Client: What are we starting from, and how does it sit on the target?

Consultant: The target is a DUF2384 domain-containing protein from Variovorax, possibly just one domain of it: MNKDAVVDPLDQRFNALLCGYRPTGGLARDSEIAARVAARNPGGFAWLARRIAHRELLFFTWREVLWFPVFQFERSDMSQRRGVACVVAELAGWTEDWERADWFLRPQRELGHRAPIALIDSQPQRIVEVARMERYLHNV

The starting design is a 76-residue minibinder: NTEEEVEQIMAIVRSLFKLFKEMNGGDGVADADKFEKKLEKAAENAKNPEEFETELEDILEEFIDFFDEDDDDEDQ

Predicted starting complex, target first:
Amino acid sequence: MNKDAVVDPLDQRFNALLCGYRPTGGLARDSEIAARVAARNPGGFAWLARRIAHRELLFFTWREVLWFPVFQFERSDMSQRRGVACVVAELAGWTEDWERADWFLRPQRELGHRAPIALIDSQPQRIVEVARMERYLHNV
Amino acid sequence: NTEEEVEQIMAIVRSLFKLFKEMNGGDGVADADKFEKKLEKAAENAKNPEEFETELEDILEEFIDFFDEDDDDEDQ
Repeated sequence: MNKDAVVDPLDQRFNALLCGYRPTGGLARDSEIAARVAARNPGGFAWLARRIAHRELLFFTWREVLWFPVFQFERSDMSQRRGVACVVAELAGWTEDWERADWFLRPQRELGHRAPIALIDSQPQRIVEVARMERYLHNV
Repeated sequence: NTEEEVEQIMAIVRSLFKLFKEMNGGDGVADADKFEKKLEKAAENAKNPEEFETELEDILEEFIDFFDEDDDDEDQ
């Protein structure tokens, strides 16, 4: 049994996201992402910081660390995949960061009970349309 | 709501200041402290959450622009 006992609900959410993203490359902390971006692109920290500030990347904050699902980045240059950028743009105005990270893992009836992350590479436009519909229905 | 937006922006700001210090070591601490003091003054002086949110965004943009000055690929 846990001797220090009270499980922080955010620790449970973090562990769930960590497990959920593991099959697609996992989560990376901010300093790891910053180092990879800087190694590939001059001015990479400024680029990263701007996109974080404008909520254009997929990330969430846990214990003052920004955590990034790795699947969103192209390995070659660390650019964000366009399909992910589009979904984040649809969600960011009305969702919290943890909700956006969970959204990609959550099975959707409109996707045959598959999670958006399973289809984002093969059917990115379909995933963007699901996010767009959710935004629309939230605002009605 | 505005209060939730302020909390989200504050979390981002704190994380970016911490990241900046981690990436730049001791030199970065002094620069980050300058912006942290601006943040404290904004919190003290803001009259409502909407004004504070605006000031937070301005401080964050100034912080990011401070970095960009070392990357001299702008105007010719």

All structures and binding outcomes here are computed predictions, not measurements. The binder presents helices 1 and 3 to the target. On helix 1, I12, L16, L19 and F20 cover a largely hydrophobic surface that includes the target's F59, I52, A49 and F45. Helix 3 lies along the target helix running through F45 and H54, with D65 and D68 pairing with the target's R50. Each variant is compared with the parent, the best design so far.

Client: Binder I9, on helix 1, only grazes the target's R55. Would dropping I9->E from the panel mean missing a better binder?

Consultant: Yes, keep it; it is predicted to bind better. E9 forms a salt bridge with R55, and binder D68 picks up contact with the target's A46. An acid plausibly suits that arginine in this pose. This variant becomes the parent.

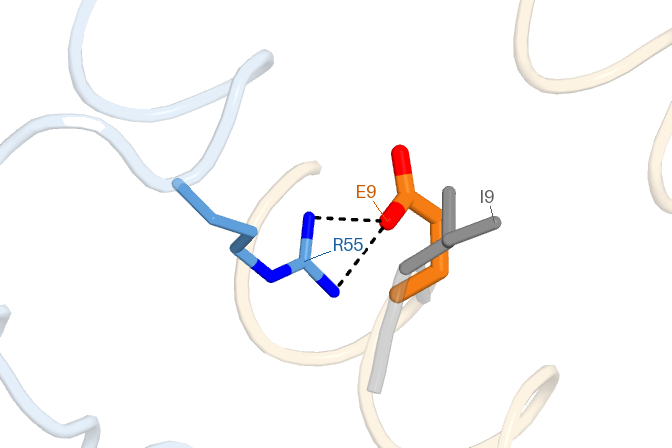
Binder change I9->E beside target R55, with the old side chain in gray, the new one in orange and target residues in blue. Here and below, any dashes link polar atoms that lie close in one sampled model; only those that persist from model to model count as bonds in the text.

Client: A11 on helix 1 rests against the target's T61. Summarise the binding consequence of A11->I.

Consultant: Reduced binding, by prediction. I11 still meets T61, and binder I12 gains the target's I52, but binder L16 loses the target's L66. The bulkier, branched side chain may nudge the helix out of place. A11 stays.

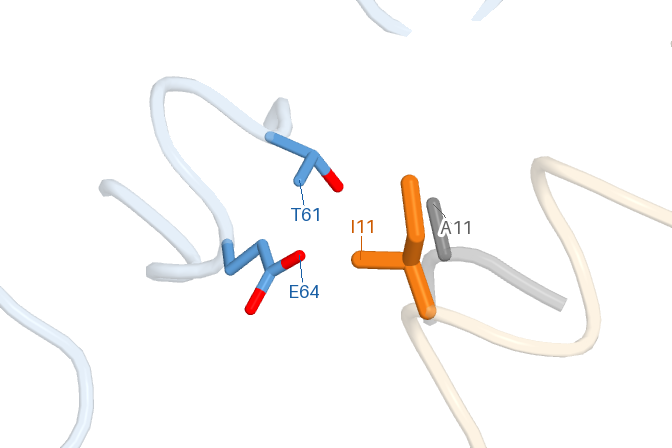
A11->I with target T61 and E64.

Client: M23, in the loop after helix 1, touches target A34, and D65 on helix 3 pairs with target R50. Is M23->K/D65->S a poorer binder than the parent?

Consultant: Yes, it is predicted to be poorer. K23 lies against the target's F45, S65 has no steady partner, and helix 1 rearranges its contacts around the target's D30. Losing the R50 salt bridge may contribute, but the changes aren't separated. Neither is kept.

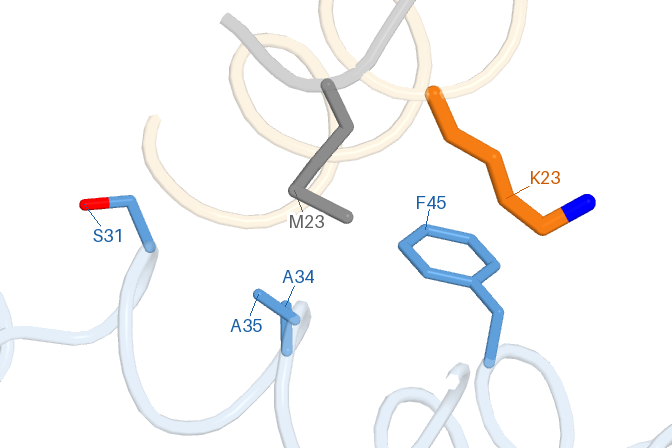
M23->K with target S31, A34, A35 and F45.

Client: In the parent, F67 on helix 3 makes only glancing contact with target F45. Say what F67->V does to the interaction.

Consultant: It tightens the modelled interaction. V67 fits against the target's F45 and A46, and binder M23 also reaches F45, although E9 loses its salt bridge. A compact side chain probably nests here more easily than a ring. V67 is carried forward.

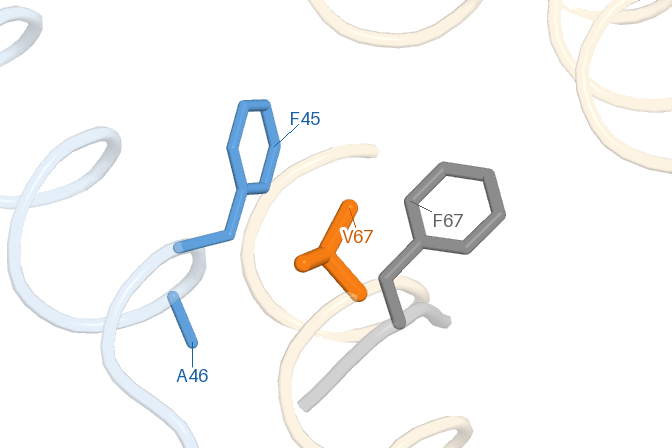
F67->V with target F45 and A46.

Client: On helix 1, L19 contacts the target's D30, S31, A34 and F45, while F20 also leans on F45. Would you expect L19->K/F20->M to help engagement?

Consultant: No, it should hinder engagement severely. The prediction no longer places the binder with any confidence, so there are no new contacts to describe. I suspect the cost of putting a charge into L19's snug site, though the F20 change could share the blame. The parent stands.

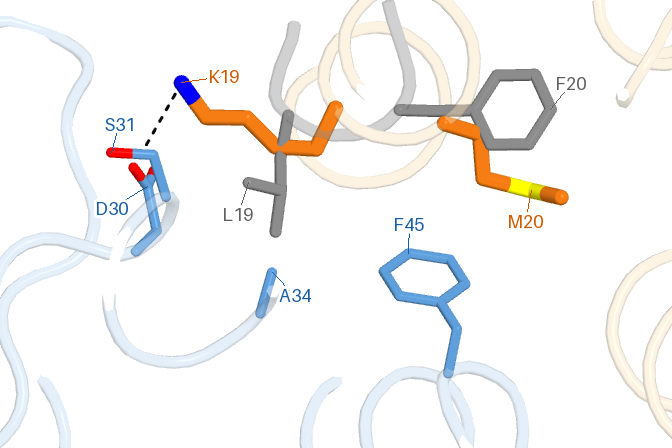
L19->K/F20->M with target D30, S31, A34 and F45.

Client: Loop residue M23 now touches target A34, A35 and F45, and binder I64 on helix 3 touches target A49 and R50. What's the effect of M23->R/I64->L?

Consultant: Positive, as predicted. R23 lies against F45, while L64 keeps both neighbours and adds the target's A53. Binder S15 trades a hydrogen bond to the target's E64 backbone for one to D30, and binder K18 pairs with D30 too. Similar shifts accompanied M23->K/D65->S, so leucine's extra reach is an appealing explanation, but an unproven one. Both changes join the parent.

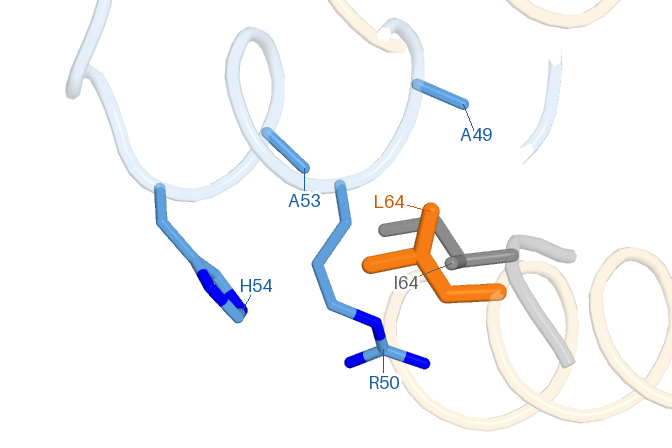
I64->L with target A49, R50, A53 and H54.

Client: D71 on helix 3 hydrogen-bonds to the backbone of target A46. If I leave out D71->V, do I miss a better binder?

Consultant: No, it is predicted to bind about the same. V71 settles against the target's G43, and that nonpolar contact may just offset the lost hydrogen bond. The parent keeps D71.

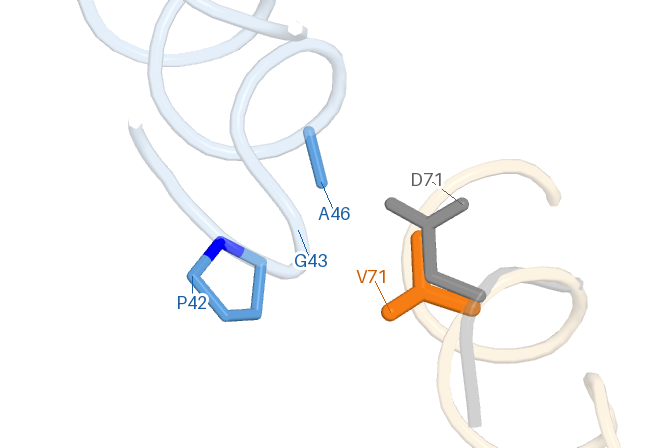
D71->V with target P42, G43 and A46.

Client: On helix 1, E4 sits near the like-charged target E96 and F20 touches target F45; D71 has its bond to target A46. How would you summarise E4->K/F20->L/D71->V?

Consultant: Enhanced binding is predicted. K4 forms a salt bridge with E96, L20 stays on F45, and V71 meets G43. Binder F63 also reaches F45, while D65 lets go of the target's R50, so that bridge seems dispensable here. Since D71->V alone was neutral, the gain probably involves turning repulsion into attraction at position 4, a better fit at 20, or both. All three are carried forward.

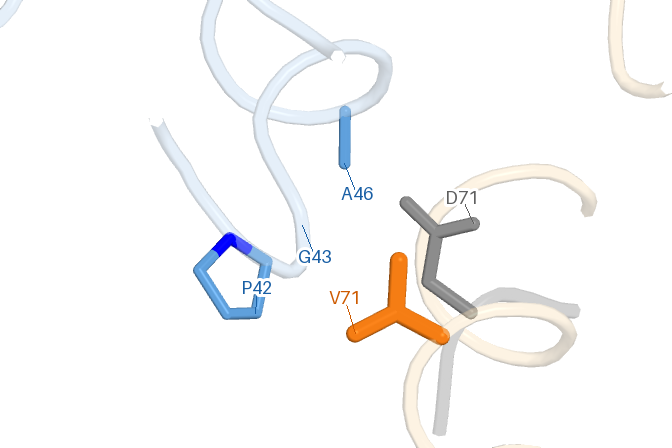
D71->V, from E4->K/F20->L/D71->V, with target P42, G43 and A46.

Client: Binder A11 touches target T61, its neighbour I12 touches target I52, R55 and F59, and F63 on helix 3 touches target F45. Does A11->P/I12->F/F63->A bind more poorly than the parent?

Consultant: Yes, far more poorly in the prediction. P11 hardly reaches T61, and A63 has no steady contact. F12 adds the target's L66 and binder E9 regains its bridge, but binder K4, S15 and L16 lose the target's E96, D30 and A49, respectively. Proline tends to disrupt helices, phenylalanine may crowd position 12, and alanine leaves F45 less covered. Any of these could be responsible, and none is kept.

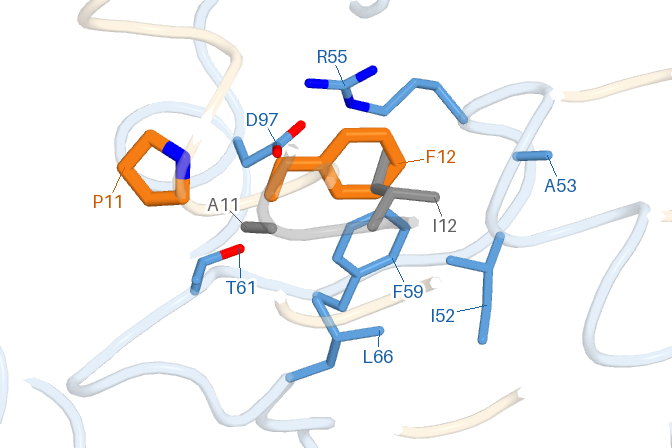
I12->F and A11->P with target I52, A53, R55, F59, T61, L66 and D97.

Client: F17 on helix 1 has no lasting contact with the target. What does F17->I do to the interaction?

Consultant: Nothing notable; the modelled interaction holds. I17 doesn't engage the target either, which probably explains the indifference. F17 stays.

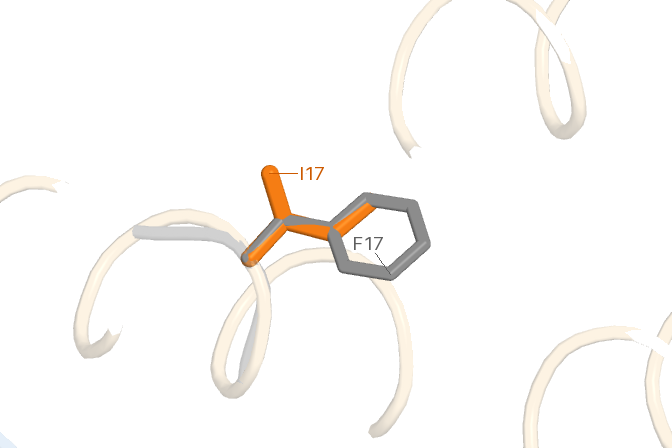
F17->I, with no target residue close enough to draw.

Client: E9 on helix 1 now just brushes target R55, and L60 on helix 3 sits against target A53. Should E9->L/L60->V help the binder engage?

Consultant: No, predicted engagement seems unaffected. L9 also only brushes R55, and the shorter V60 scarcely reaches A53. With its salt bridge already gone, E9 apparently has little to lose, and some trimming at 60 seems tolerated. The parent is unchanged.

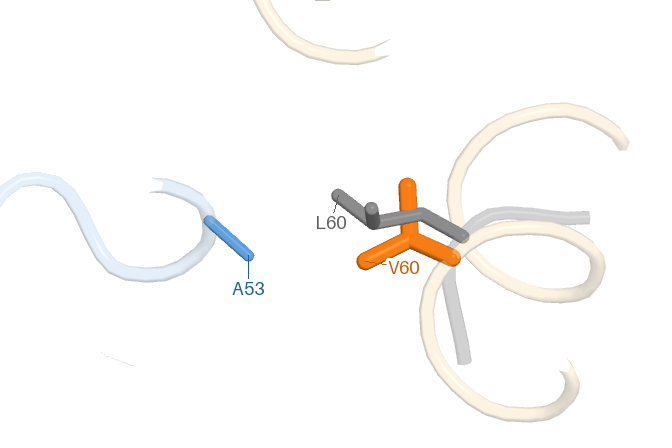
L60->V with target A53.

Client: On helix 3, T54 has no steady target partner and D68 pairs with target R50. What's the effect of T54->E/D68->E?

Consultant: Neutral, by prediction. E54 finds no partner either, and E68 preserves the salt bridge, so the interface chemistry is much the same. Neither is adopted.

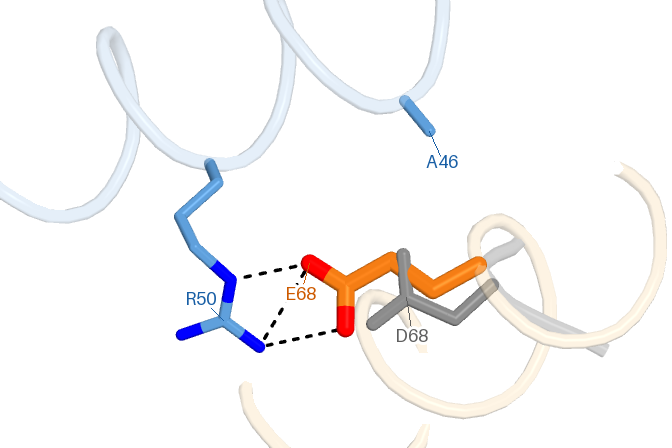
D68->E, from T54->E/D68->E, with target A46 and R50.

Client: Take D68->E alone, at that same bridge to target R50. Would skipping it cost me a better binder?

Consultant: No, expected binding is about the same. E68 again pairs with R50, whose flexible side chain can presumably accommodate either length of acid. D68 stays.

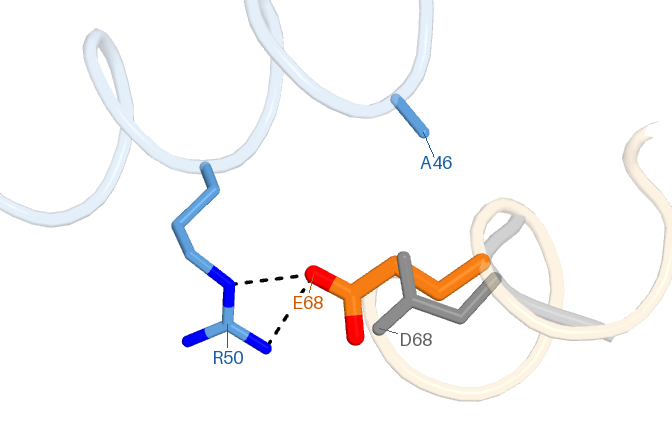
D68->E alone, with target A46 and R50.

Client: D75, at the end of helix 3, makes no consistent target contact. Sum up D75->L for me.

Consultant: Unaltered binding is predicted. L75 only skims the target's P42, probably too lightly to bury useful surface. It isn't carried forward.

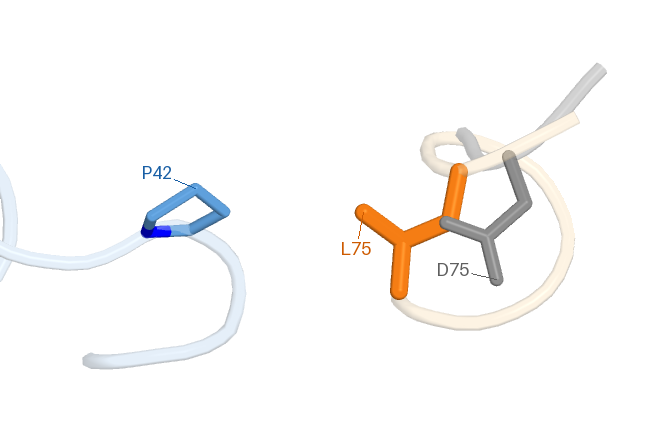
D75->L with target P42.

Client: K18 on helix 1 pairs with target D30, binder D68 pairs with target R50, and binder D75 has no partner. Is K18->R/D68->E/D75->L poorer than the parent?

Consultant: No, it is modelled as an equivalent binder. R18 keeps D30 and adds a hydrogen bond to the target's E64 backbone, E68 keeps R50, and L75 stays unengaged. Binder E61 and D65 also pair with R50, and E61 bonds to the target's H54, while binder E22 loses its bond to the target's S31. The contacts don't explain why these additions bring no gain. The parent stands.

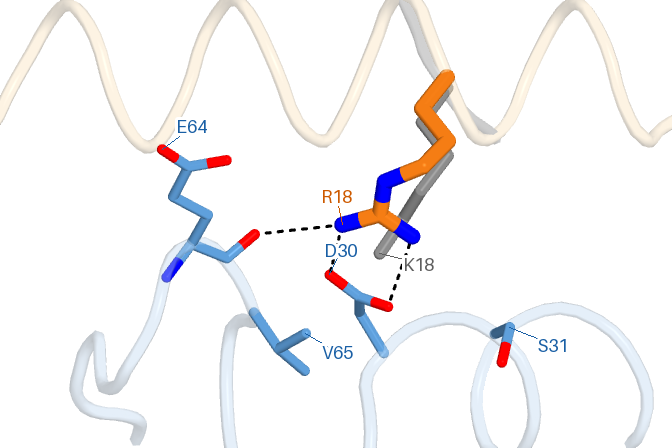
K18->R with target D30, S31, E64 and V65.

Client: Q8 on helix 1 lightly touches target R55, E96 and D97, with binder D68 still on target R50 and D75 free. What does Q8->K/D68->E/D75->L do to the interaction?

Consultant: Little; the predicted interaction holds. K8 grazes R55 and E96 without forming a salt bridge, E68 keeps R50, and L75 has no steady contact. Lying near both a basic and an acidic residue, the lysine may gain nothing overall. None of these is kept.

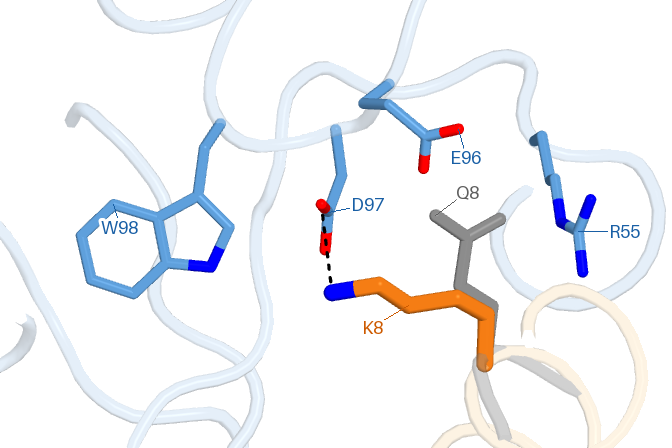
Q8->K with target R55, E96, D97 and W98.

Client: Which design comes out best overall?

Consultant: The one carrying E4->K/I9->E/F20->L/M23->R/I64->L/F67->V/D71->V. It is predicted to bind far better than the start, with a confidently modelled interface. Its sequence is: NTEKEVEQEMAIVRSLFKLLKERNGGDGVADADKFEKKLEKAAENAKNPEEFETELEDILEEFLDFVDEDVDDEDQ

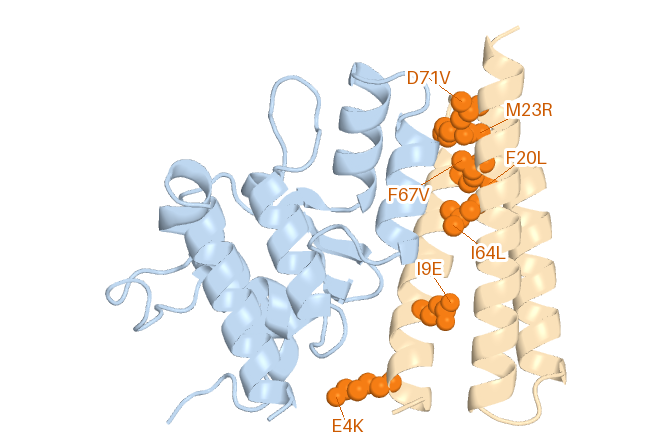
The whole final complex, with the target in pale blue, the binder in pale orange and side chains that differ from the start as orange spheres.

Client: So what does this target want from a binder?

Consultant: The predictions favor close nonpolar packing around the target's F45 and along its helix. Binder L19, L20, F63, V67 and the loop's R23 surround F45, while I12, L16 and L64 cover the target's F59, I52, A49 and A53. Medium-sized aliphatic side chains suit much of this surface. The clearest case is valine over phenylalanine at binder position 67; the leucines at 20 and 64 arrived alongside other changes.

Around that core, the favored design matches charges: a base at binder position 4 for target E96, lysine or arginine at 18 for target D30, and either acid at 68 for target R50. Binder S15 and E22 add hydrogen bonds to target D30 and S31. The changes tried at binder positions 8, 17, 54 and 75 made little predicted difference.

The predictions favor keeping binder position 11 small and helix-friendly. They also caution against lysine at 19, proline at 11, phenylalanine at 12 and alanine at 63, although each of those appeared only in a combination that fared far worse.